# Fitting a helical minibinder to a single-stranded DNA-binding protein

Exposed tryptophans offer a binder nonpolar surface to cover, while nearby arginines need water or polar partners. How can a small helical protein satisfy both? That is the problem posed by this site on a single-stranded DNA-binding protein from Kribbella.

Target sequence: MSETYLAVQGWVGSDVRFKEVSDGVSVASFRLAATPRQYSADQAGWTDRPTNWFTVECWRALATNVQRSMVRGQPVLVTGRFRTTEWKDDAGNLRSRMVIEATSVGHDLSLGVATFTRSPGRGQFDAPGGVVEDDLAGAGAGAGAGEEASLRRVA

Starting binder, 79 residues: NEDEEEIEKLIDEYAKKQGYKEFRKMLLSTVEMLRNEGFSYKEILEGVEEAAERAEGKDFEEKEEEAMLVYLEFLRRRQ

This is the structural model for those sequences.
């Protein structure tokens, strides 16, 4: 079994689309534009190659964090598993799309600065007076999650 | 801000000719992208016009892609 893993530097090329699917699982997606550079001996310099377009799929907490953090036009780094999705359109033509199932998405700090805020953990079920223990992770207590995650829209 | 009003009037003119609310929203988003990168009013106007022209006759995903490519070309020229 072969998995293809990619690290792609590019730009957020669409609005981030966000929805909840069955059982309250969050998914977000956006288009990623990556324009490779190519050295040309004829021109003694670097030139652009055609832009590669990917659909980035983000799940669960990553989906929420991406929705709250990424805006069209921003430079990003994406890592994840690569796949191709195929379908026939209404005209019967075979279509395909390159998809990255993201494991990480971050701003490309070579091009700018970012402010980090620890996201809140998944909601814990309260017991009266109880403290919920998490065996594998330290608490993210005190992180100021932005209550405005869905509020930053361009125009 | 008079510059923003003039750009919005231009976008409205293009969207009216193209007849699509989503197109107007996409062009406004492109303006914001260029503004956030510090491009001048003249450069923003040029970028929006080019994005609108390249997007003509295309479906919405292709319109977004063309506008994004114009934006990236502007970023590259500044370097």
């Amino acid at each position: 079994m072969s998995e293809t893993y990619l690290a792609v530097q590019g730009w957020v090329g669409s609005d981030v689309r966000f929805k909840e699917v069955s059982d309250g699982v969050s998914v977000a997606s956006f288009r990623l534009a990556a324009t490779p550079r190519q050295y040309s001996a004829d021109q003694a310099g670097w030139t652009d190659r055609p832009t590669n377009w990917f659909t980035v799929e983000c799940w669960r907490a990553l989906a929420t964090n991406v929705q709250r953090s990424m805006v069209r036009g921003q430079p990003v780094l994406v890592t994840g598993r690569f796949r191709t999705t195929e379908w026939k359109d209404d005209a019967g033509n075979l279509r395909s799309r390159m998809v990255i199932e993201a494991t990480s998405v971050g701003h490309d700090l070579s091009l700018g600065v970012a402010t980090f805020t620890r996201s809140p953990g998944r909601g814990q079920f309260d017991a009266p007076g109880g403290v919920v223990e998490d065996d594998l992770a330290g608490a993210g207590a005190g992180a100021g999650a932005g209550e405005e995650a869905s509020l930053r829209r361009v125009a | 801000n008079e510059d923003e009003e003039e750009i919005e009037k231009l976008i409205d003119e293009y969207a009216k000719k193209q007849g699509y609310k989503e197109f107007r929203k996409m062009l406004l988003s492109t303006v914001e992208m260029l503004r956030n990168e510090g491009f001048s009013y003249k450069e923003i106007l040029e970028g929006v016009e080019e994005a609108a022209e390249r997007a003509e006759g295309k479906d919405f995903e292709e319109k977004e892609e063309e506008a994004m490519l114009v934006y990236l070309e502007f970023l590259r020229r500044r370097q």

All structures here are models, and the effects on binding are computed estimates that no experiment has tested.

The binder meets the target with helices 2 and 4. Helix 2 lies against a target loop at R72. Helix 4 crosses the target's strand residues W11 and W53, with R31 and R97 near one end and D48 near the other. Each step makes a pair of substitutions in the binder and is compared with the baseline, the best design so far.

## The middle of helix 4 and its supporting scaffold

Step 1. Are M68F and L69N bad news for binding?

Prediction: Yes, very bad news. In helix 4, M68 lies across the target's W11, V12, G13, W53 and G73, while L69 rests against target T51 and W53. F68 keeps those neighbors and adds target A33 and R72. N69 hydrogen-bonds to T51 but leaves W53, and binder T30 loses its hydrogen bond to target R72. The rigid ring may fit poorly, or the lost nonpolar cover may outweigh the new contacts.

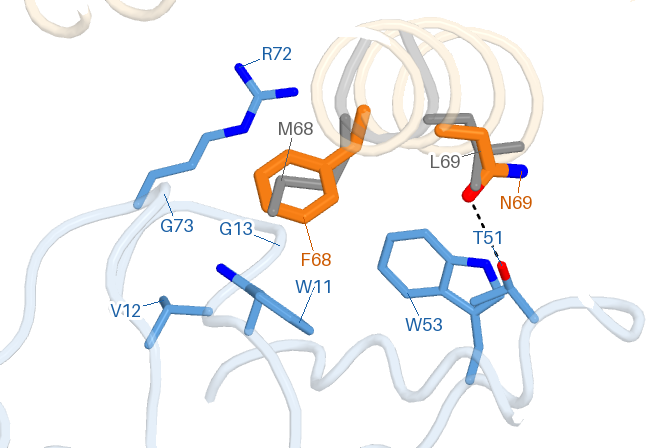
M68F and L69N near target W11, W53 and T51, with old side chains in gray, new ones in orange and target residues in blue. Only one of the repeated predictions is pictured each time, with dashes for its possible hydrogen bonds; a bond that most other predictions lack is treated as absent in the text.

Step 2. How does predicted affinity change with F23Y and F74M?

Prediction: It rises. Neither position, in helices 2 and 4 respectively, makes lasting contact with the target before or after. Elsewhere, binder E64 loses both an unfavorable approach to target D15 and a salt bridge to target R17, and binder M68 leaves target V12. These changes do not clearly explain the gain. Both substitutions enter the baseline.

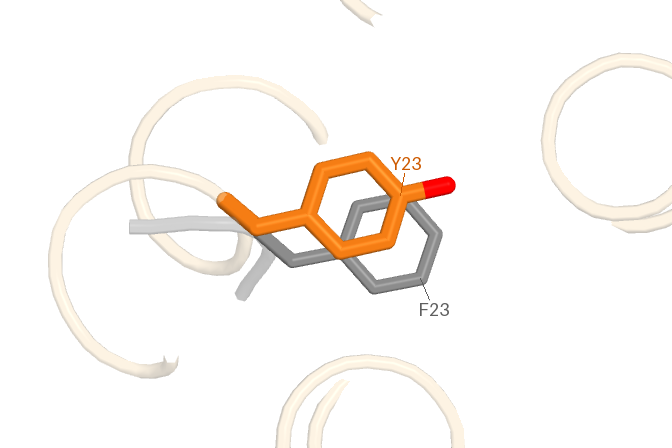
F23Y, with no target residue close enough to draw.

Step 3. How would you describe the impact of E64F and M68L?

Prediction: Strongly negative, most likely. In the baseline, E64 of helix 4 rests against target S14, and M68 covers target W11, G13 and W53. The variant has no reliable modeled placement, so its contacts cannot be read. Branched leucine may lack methionine's reach, or phenylalanine may be too bulky beside the loop.

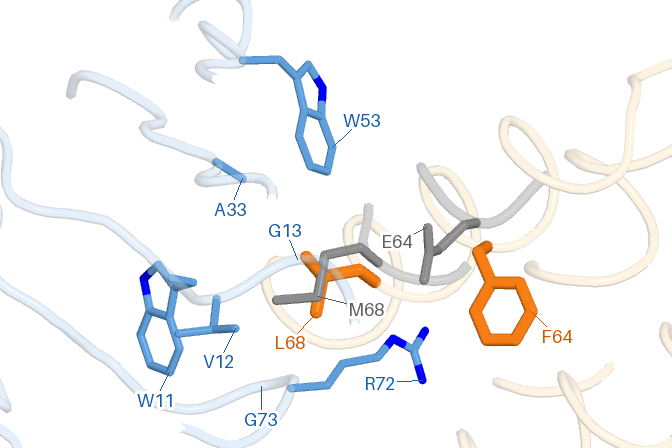
M68L and E64F, with target W11, G13, W53 and R72 among the residues shown.

## Where helices 2 and 4 meet the target's loops and strands

Step 4. Do M33E and L72F spell trouble for binding?

Prediction: Yes, binding suffers badly. M33 in helix 2 lies against target R72 and G73, but E33 keeps neither contact, despite the arginine's opposite charge. In helix 4, F72 retains leucine's contact with target W11 and also reaches target A33 and G73. The binder shifts, M68 leaves W11, and M26 and T30 lose their hydrogen bonds to target R72. A larger side chain can apparently gain neighbors while the wider fit deteriorates.

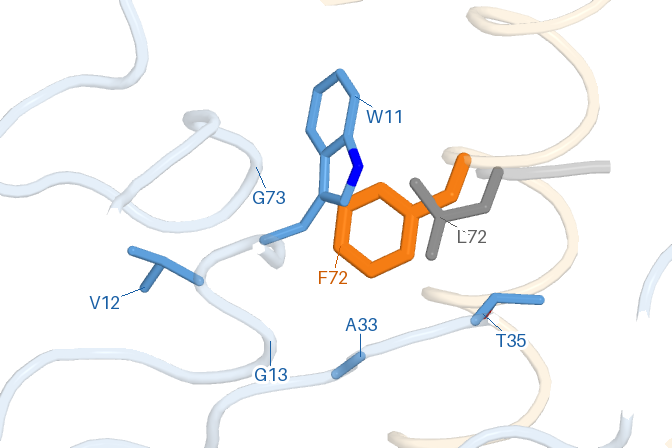
L72F beside target W11, A33 and G73.

Step 5. Are E65R and M68P bad news for the binder?

Prediction: Yes, expected binding is far worse. E65 normally forms a salt bridge with target R31 and leans against target W53, which M68 also covers. The model cannot place the variant with confidence. Both substitutions are plausible causes: arginine brings positive charge toward R31, and proline removes a backbone hydrogen-bond donor within helix 4.

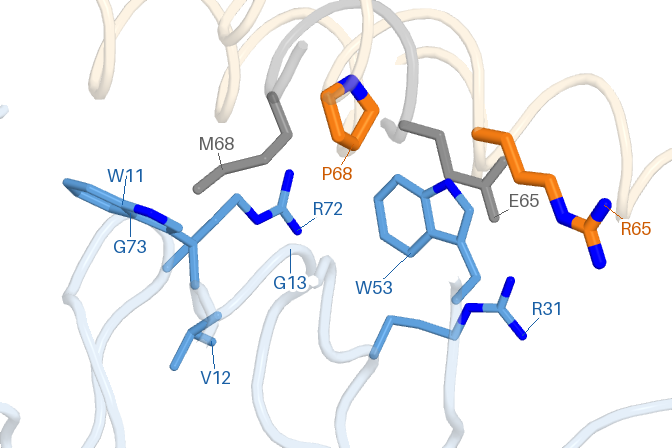
M68P and E65R near target W11, R31 and W53.

Step 6. What happens to predicted affinity with M33L and E64V?

Prediction: It falls. L33 preserves methionine's contacts with target R72 and G73. V64 gives up glutamate's contact with target S14 and only grazes target G13 and R72, while binder M26 loses its backbone hydrogen bond to R72. Valine may be too short here, and it is also less favorable in a helix, but leucine could share the cost.

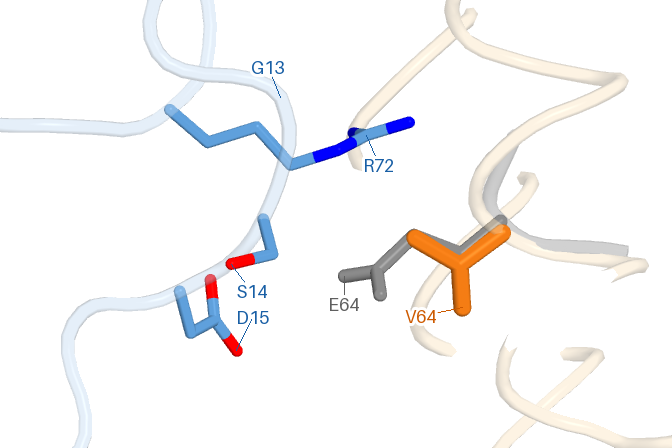
E64V beside target G13, S14, D15 and R72.

Step 7. What impact would you expect from S29A and R76Y?

Prediction: A large negative one, most likely. S29 in helix 2 hydrogen-bonds to target R72, which alanine, lacking the hydroxyl, merely brushes. R76 in helix 4 lies against target R37 and D48 and forms a salt bridge with the latter. Y76 replaces all this with a faint touch on target W11. Polar links disappear on both helices, and either loss could matter.

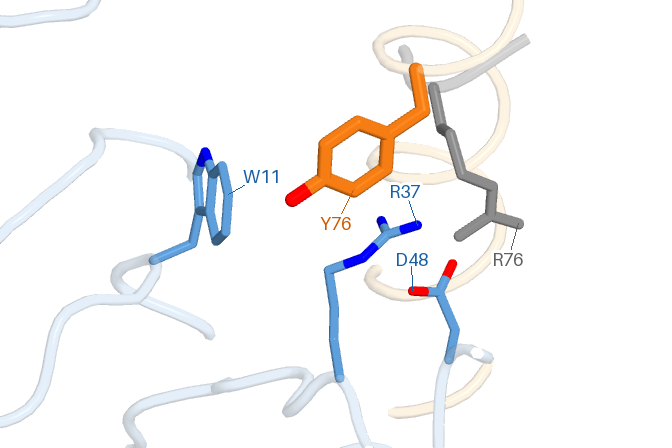
R76Y with target W11, R37 and D48.

Step 8. Do M33F and E64D hurt binding?

Prediction: Yes, considerably. F33 keeps the contacts with target R72 and G73 and adds target V71. D64 trades target S14 for a salt bridge and a backbone hydrogen bond to R72. However, binder M26 and S29 lose their hydrogen bonds to that arginine, and binder M68 moves off target W11 toward R72 and G73. The new salt bridge seems a poor exchange for the earlier arrangement.

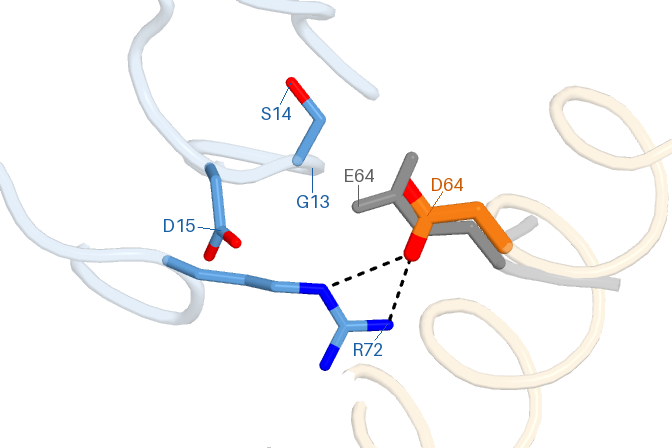
E64D near target S14, D15 and R72.

Step 9. Are T30Q and L69N bad news for binding?

Prediction: Yes, the design ranks lower. Q30 in helix 2 still hydrogen-bonds to target R72, as threonine does, but binder M26 and S29 no longer do. N69 has only glancing contact with target T51 and W53, where leucine sits snugly. As in step 1, asparagine covers the tryptophan poorly, which suggests a preference for a nonpolar side chain, though neither step tests it alone.

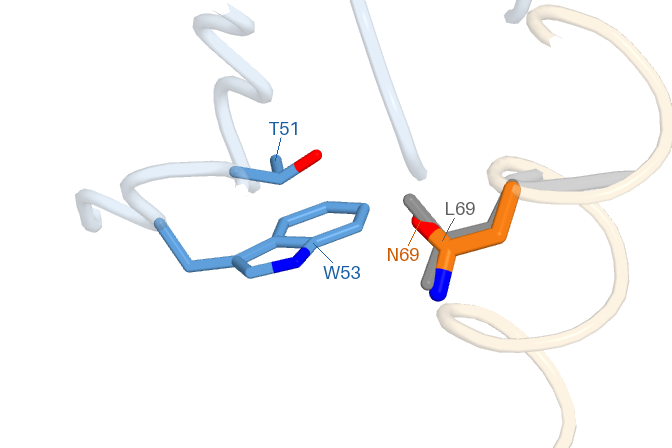
L69N beside target T51 and W53.

## The ends of the helix 4 contact surface

Step 10. How does predicted affinity respond to L72Y and R76Q?

Prediction: It falls sharply. Y72 stays against target W11, like the leucine before it, and adds a hydrogen bond to its backbone. Q76 loses steady contact with the target, including the salt bridge to D48. Binder E64 gains a salt bridge to target R72 but also approaches the like-charged target D15. The added bonds apparently cannot offset the missing arginine, the bulkier ring, or both.

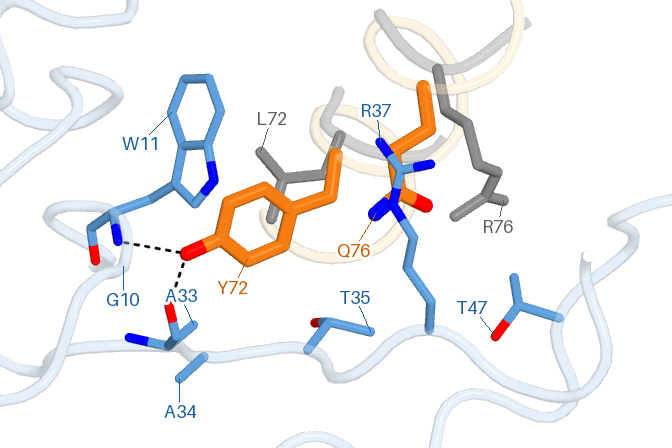
L72Y and R76Q near target W11, T35 and R37.

Step 11. How would you rate the effect of M33W and R76Q?

Prediction: Strongly negative, most likely. W33 retains methionine's contacts with target R72 and G73 and hydrogen-bonds to the R72 backbone. Q76 leaves target R37 and D48 and only skims target T35. The salt bridge is missing here as in step 10, which points to position 76, although the large tryptophan may carry its own cost.

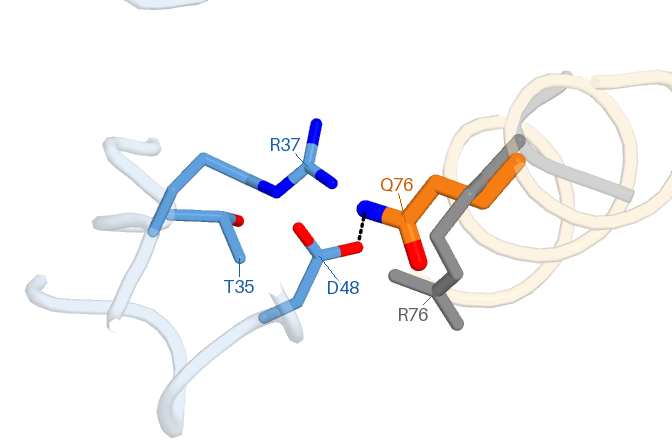
R76Q with target T35, R37 and D48.

Step 12. Are E61F and R76Y a setback for binding?

Prediction: Yes, binding suffers. E61 in helix 4 forms salt bridges with target R31 and R97, whereas F61 just grazes target R17 and R153. This time Y76 hydrogen-bonds to target W11 and lies against target T35 and D48, and binder L75 also reaches W11. Neither ring can form a salt bridge, so the likely cost is lost charge pairing at both ends.

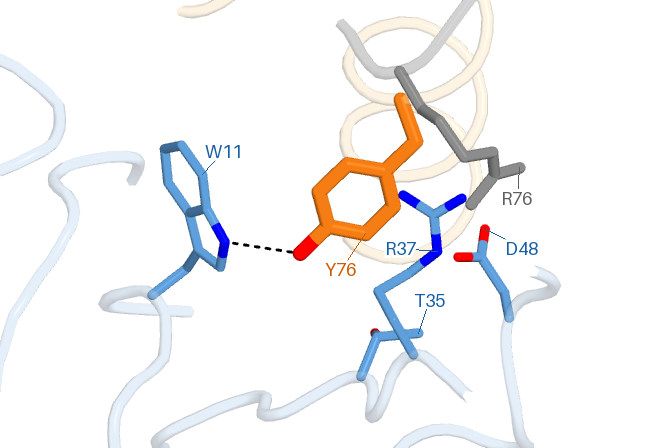
R76Y among target W11, T35, R37 and D48.

## The outer scaffold and the acidic patch

Step 13. Are Y20G and V31A bad news for binding?

Prediction: No, they are good news. Binder position 20 lies in a loop and position 31 in helix 2, and neither holds a contact with the target before or after, so contacts offer no explanation. Glycine may ease the turn, and alanine may favor the helix. Both substitutions join the baseline.

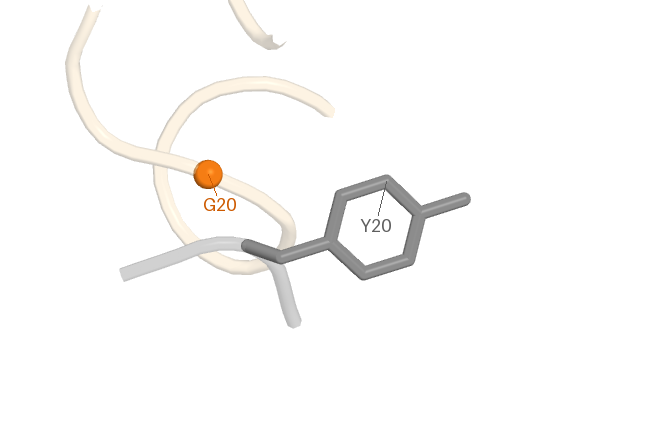
Y20G, with no target residue near enough to show.

Step 14. How do E4K and Y41D change predicted affinity?

Prediction: It holds about steady. These positions in helices 1 and 3 do not engage the target in either form, which probably explains why a reversed charge and an added one matter so little. The baseline stays.

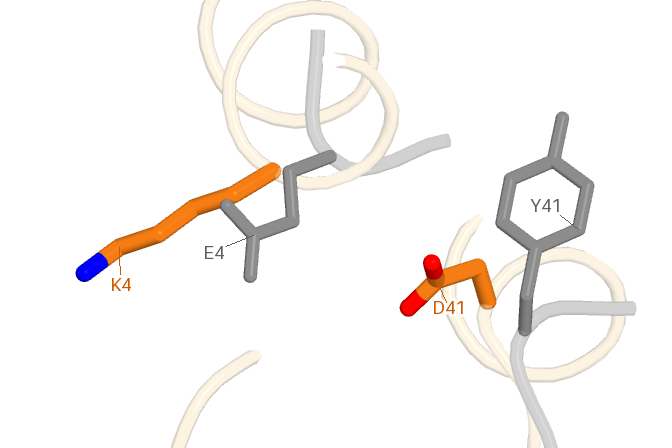
E4K and Y41D, with no target residue within drawing range.

Step 15. What is the impact of E61W and E65Q?

Prediction: Negative, most likely. W61 rests against target R97 but loses glutamate's salt bridges to it and to target R31. Q65 keeps the contact with target W53 and gives up its own bridge to R31. Binder Y71 gains a hydrogen bond to the backbone of target G73, apparently too little to compensate. As in step 12, these arginines seem to prefer acidic partners.

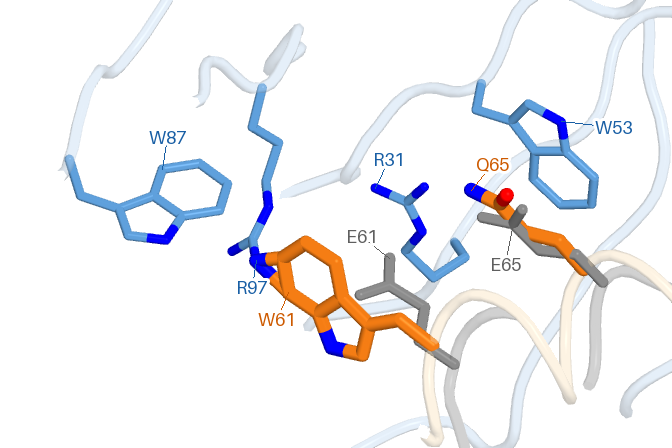
E61W and E65Q near target R31, W53, W87 and R97.

Step 16. Do D12N and A55S spell trouble for binding?

Prediction: No, the news is neutral. Binder positions 12 in helix 1 and 55 in helix 3 stay clear of the target, so removing a charge and adding a hydroxyl alter no direct contact. Neither substitution is kept.

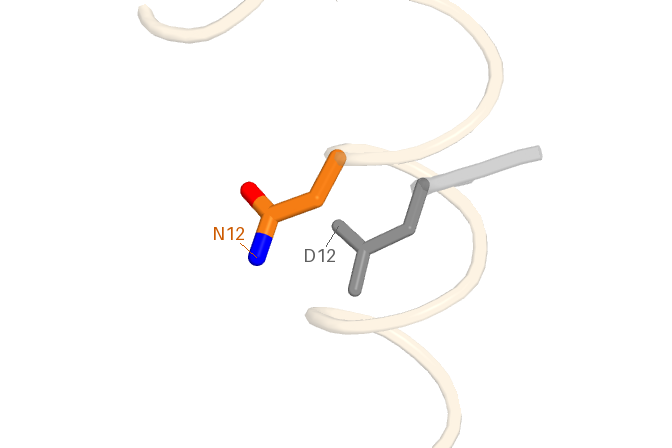
D12N, with no target residue close enough to draw.

Step 17. Are D12N and E37A bad news for the binder?

Prediction: No, neither good nor bad. Binder position 37 in helix 2, like position 12, has no lasting target contact before or after. These acidic groups appear dispensable, and the baseline is unchanged.

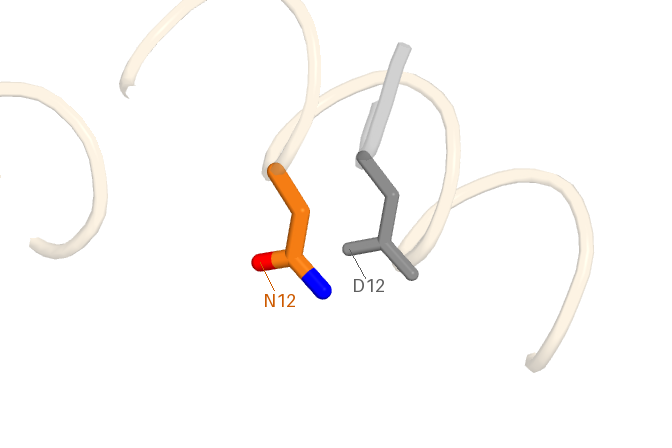
D12N, again with no target residue in range.

## The whole interface

The best design comes from step 13 and carries Y20G, F23Y, V31A and F74M. It ranks above the start, and its predicted interface is confident.

Final binder: NEDEEEIEKLIDEYAKKQGGKEYRKMLLSTAEMLRNEGFSYKEILEGVEEAAERAEGKDFEEKEEEAMLVYLEMLRRRQ

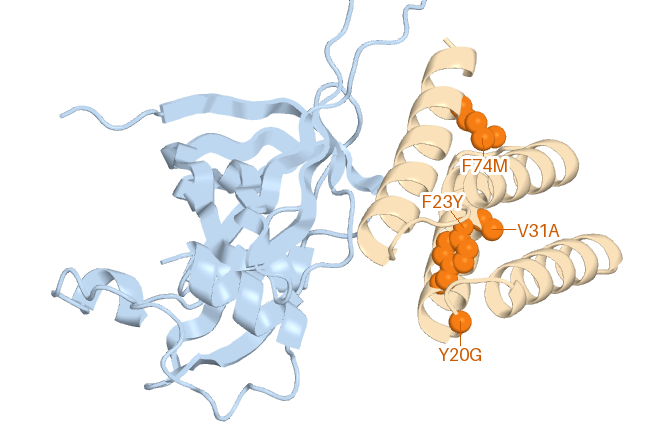
The final complex, with the target in pale blue, the binder in pale orange and side chains that differ from the start as orange spheres.

Because substitutions come in pairs, preferences at single positions are inferences. At the center, the predictions favor flexible or aliphatic nonpolar side chains: binder M68, L69 and L72 over target W11 and W53. Around target R72, they favor the small hydrogen-bonding groups of binder S29 and T30, flanked by M26 and M33, with binder E64 against target S14.

Along helix 4, they favor acidic E61 and E65 facing target R31 and R97, and arginine at position 76. That arginine pairs with target D48 in earlier models but hydrogen-bonds to the backbone of target T35 in the final one, so its reach and hydrogen bonding may matter as much as its charge.

The predictions argue against aromatic replacements at these contacts, proline in helix 4, asparagine at position 69 and removing the charges at 61, 65 and 76. They favor keeping the contact residues intact and seeking gains in the scaffold that holds them.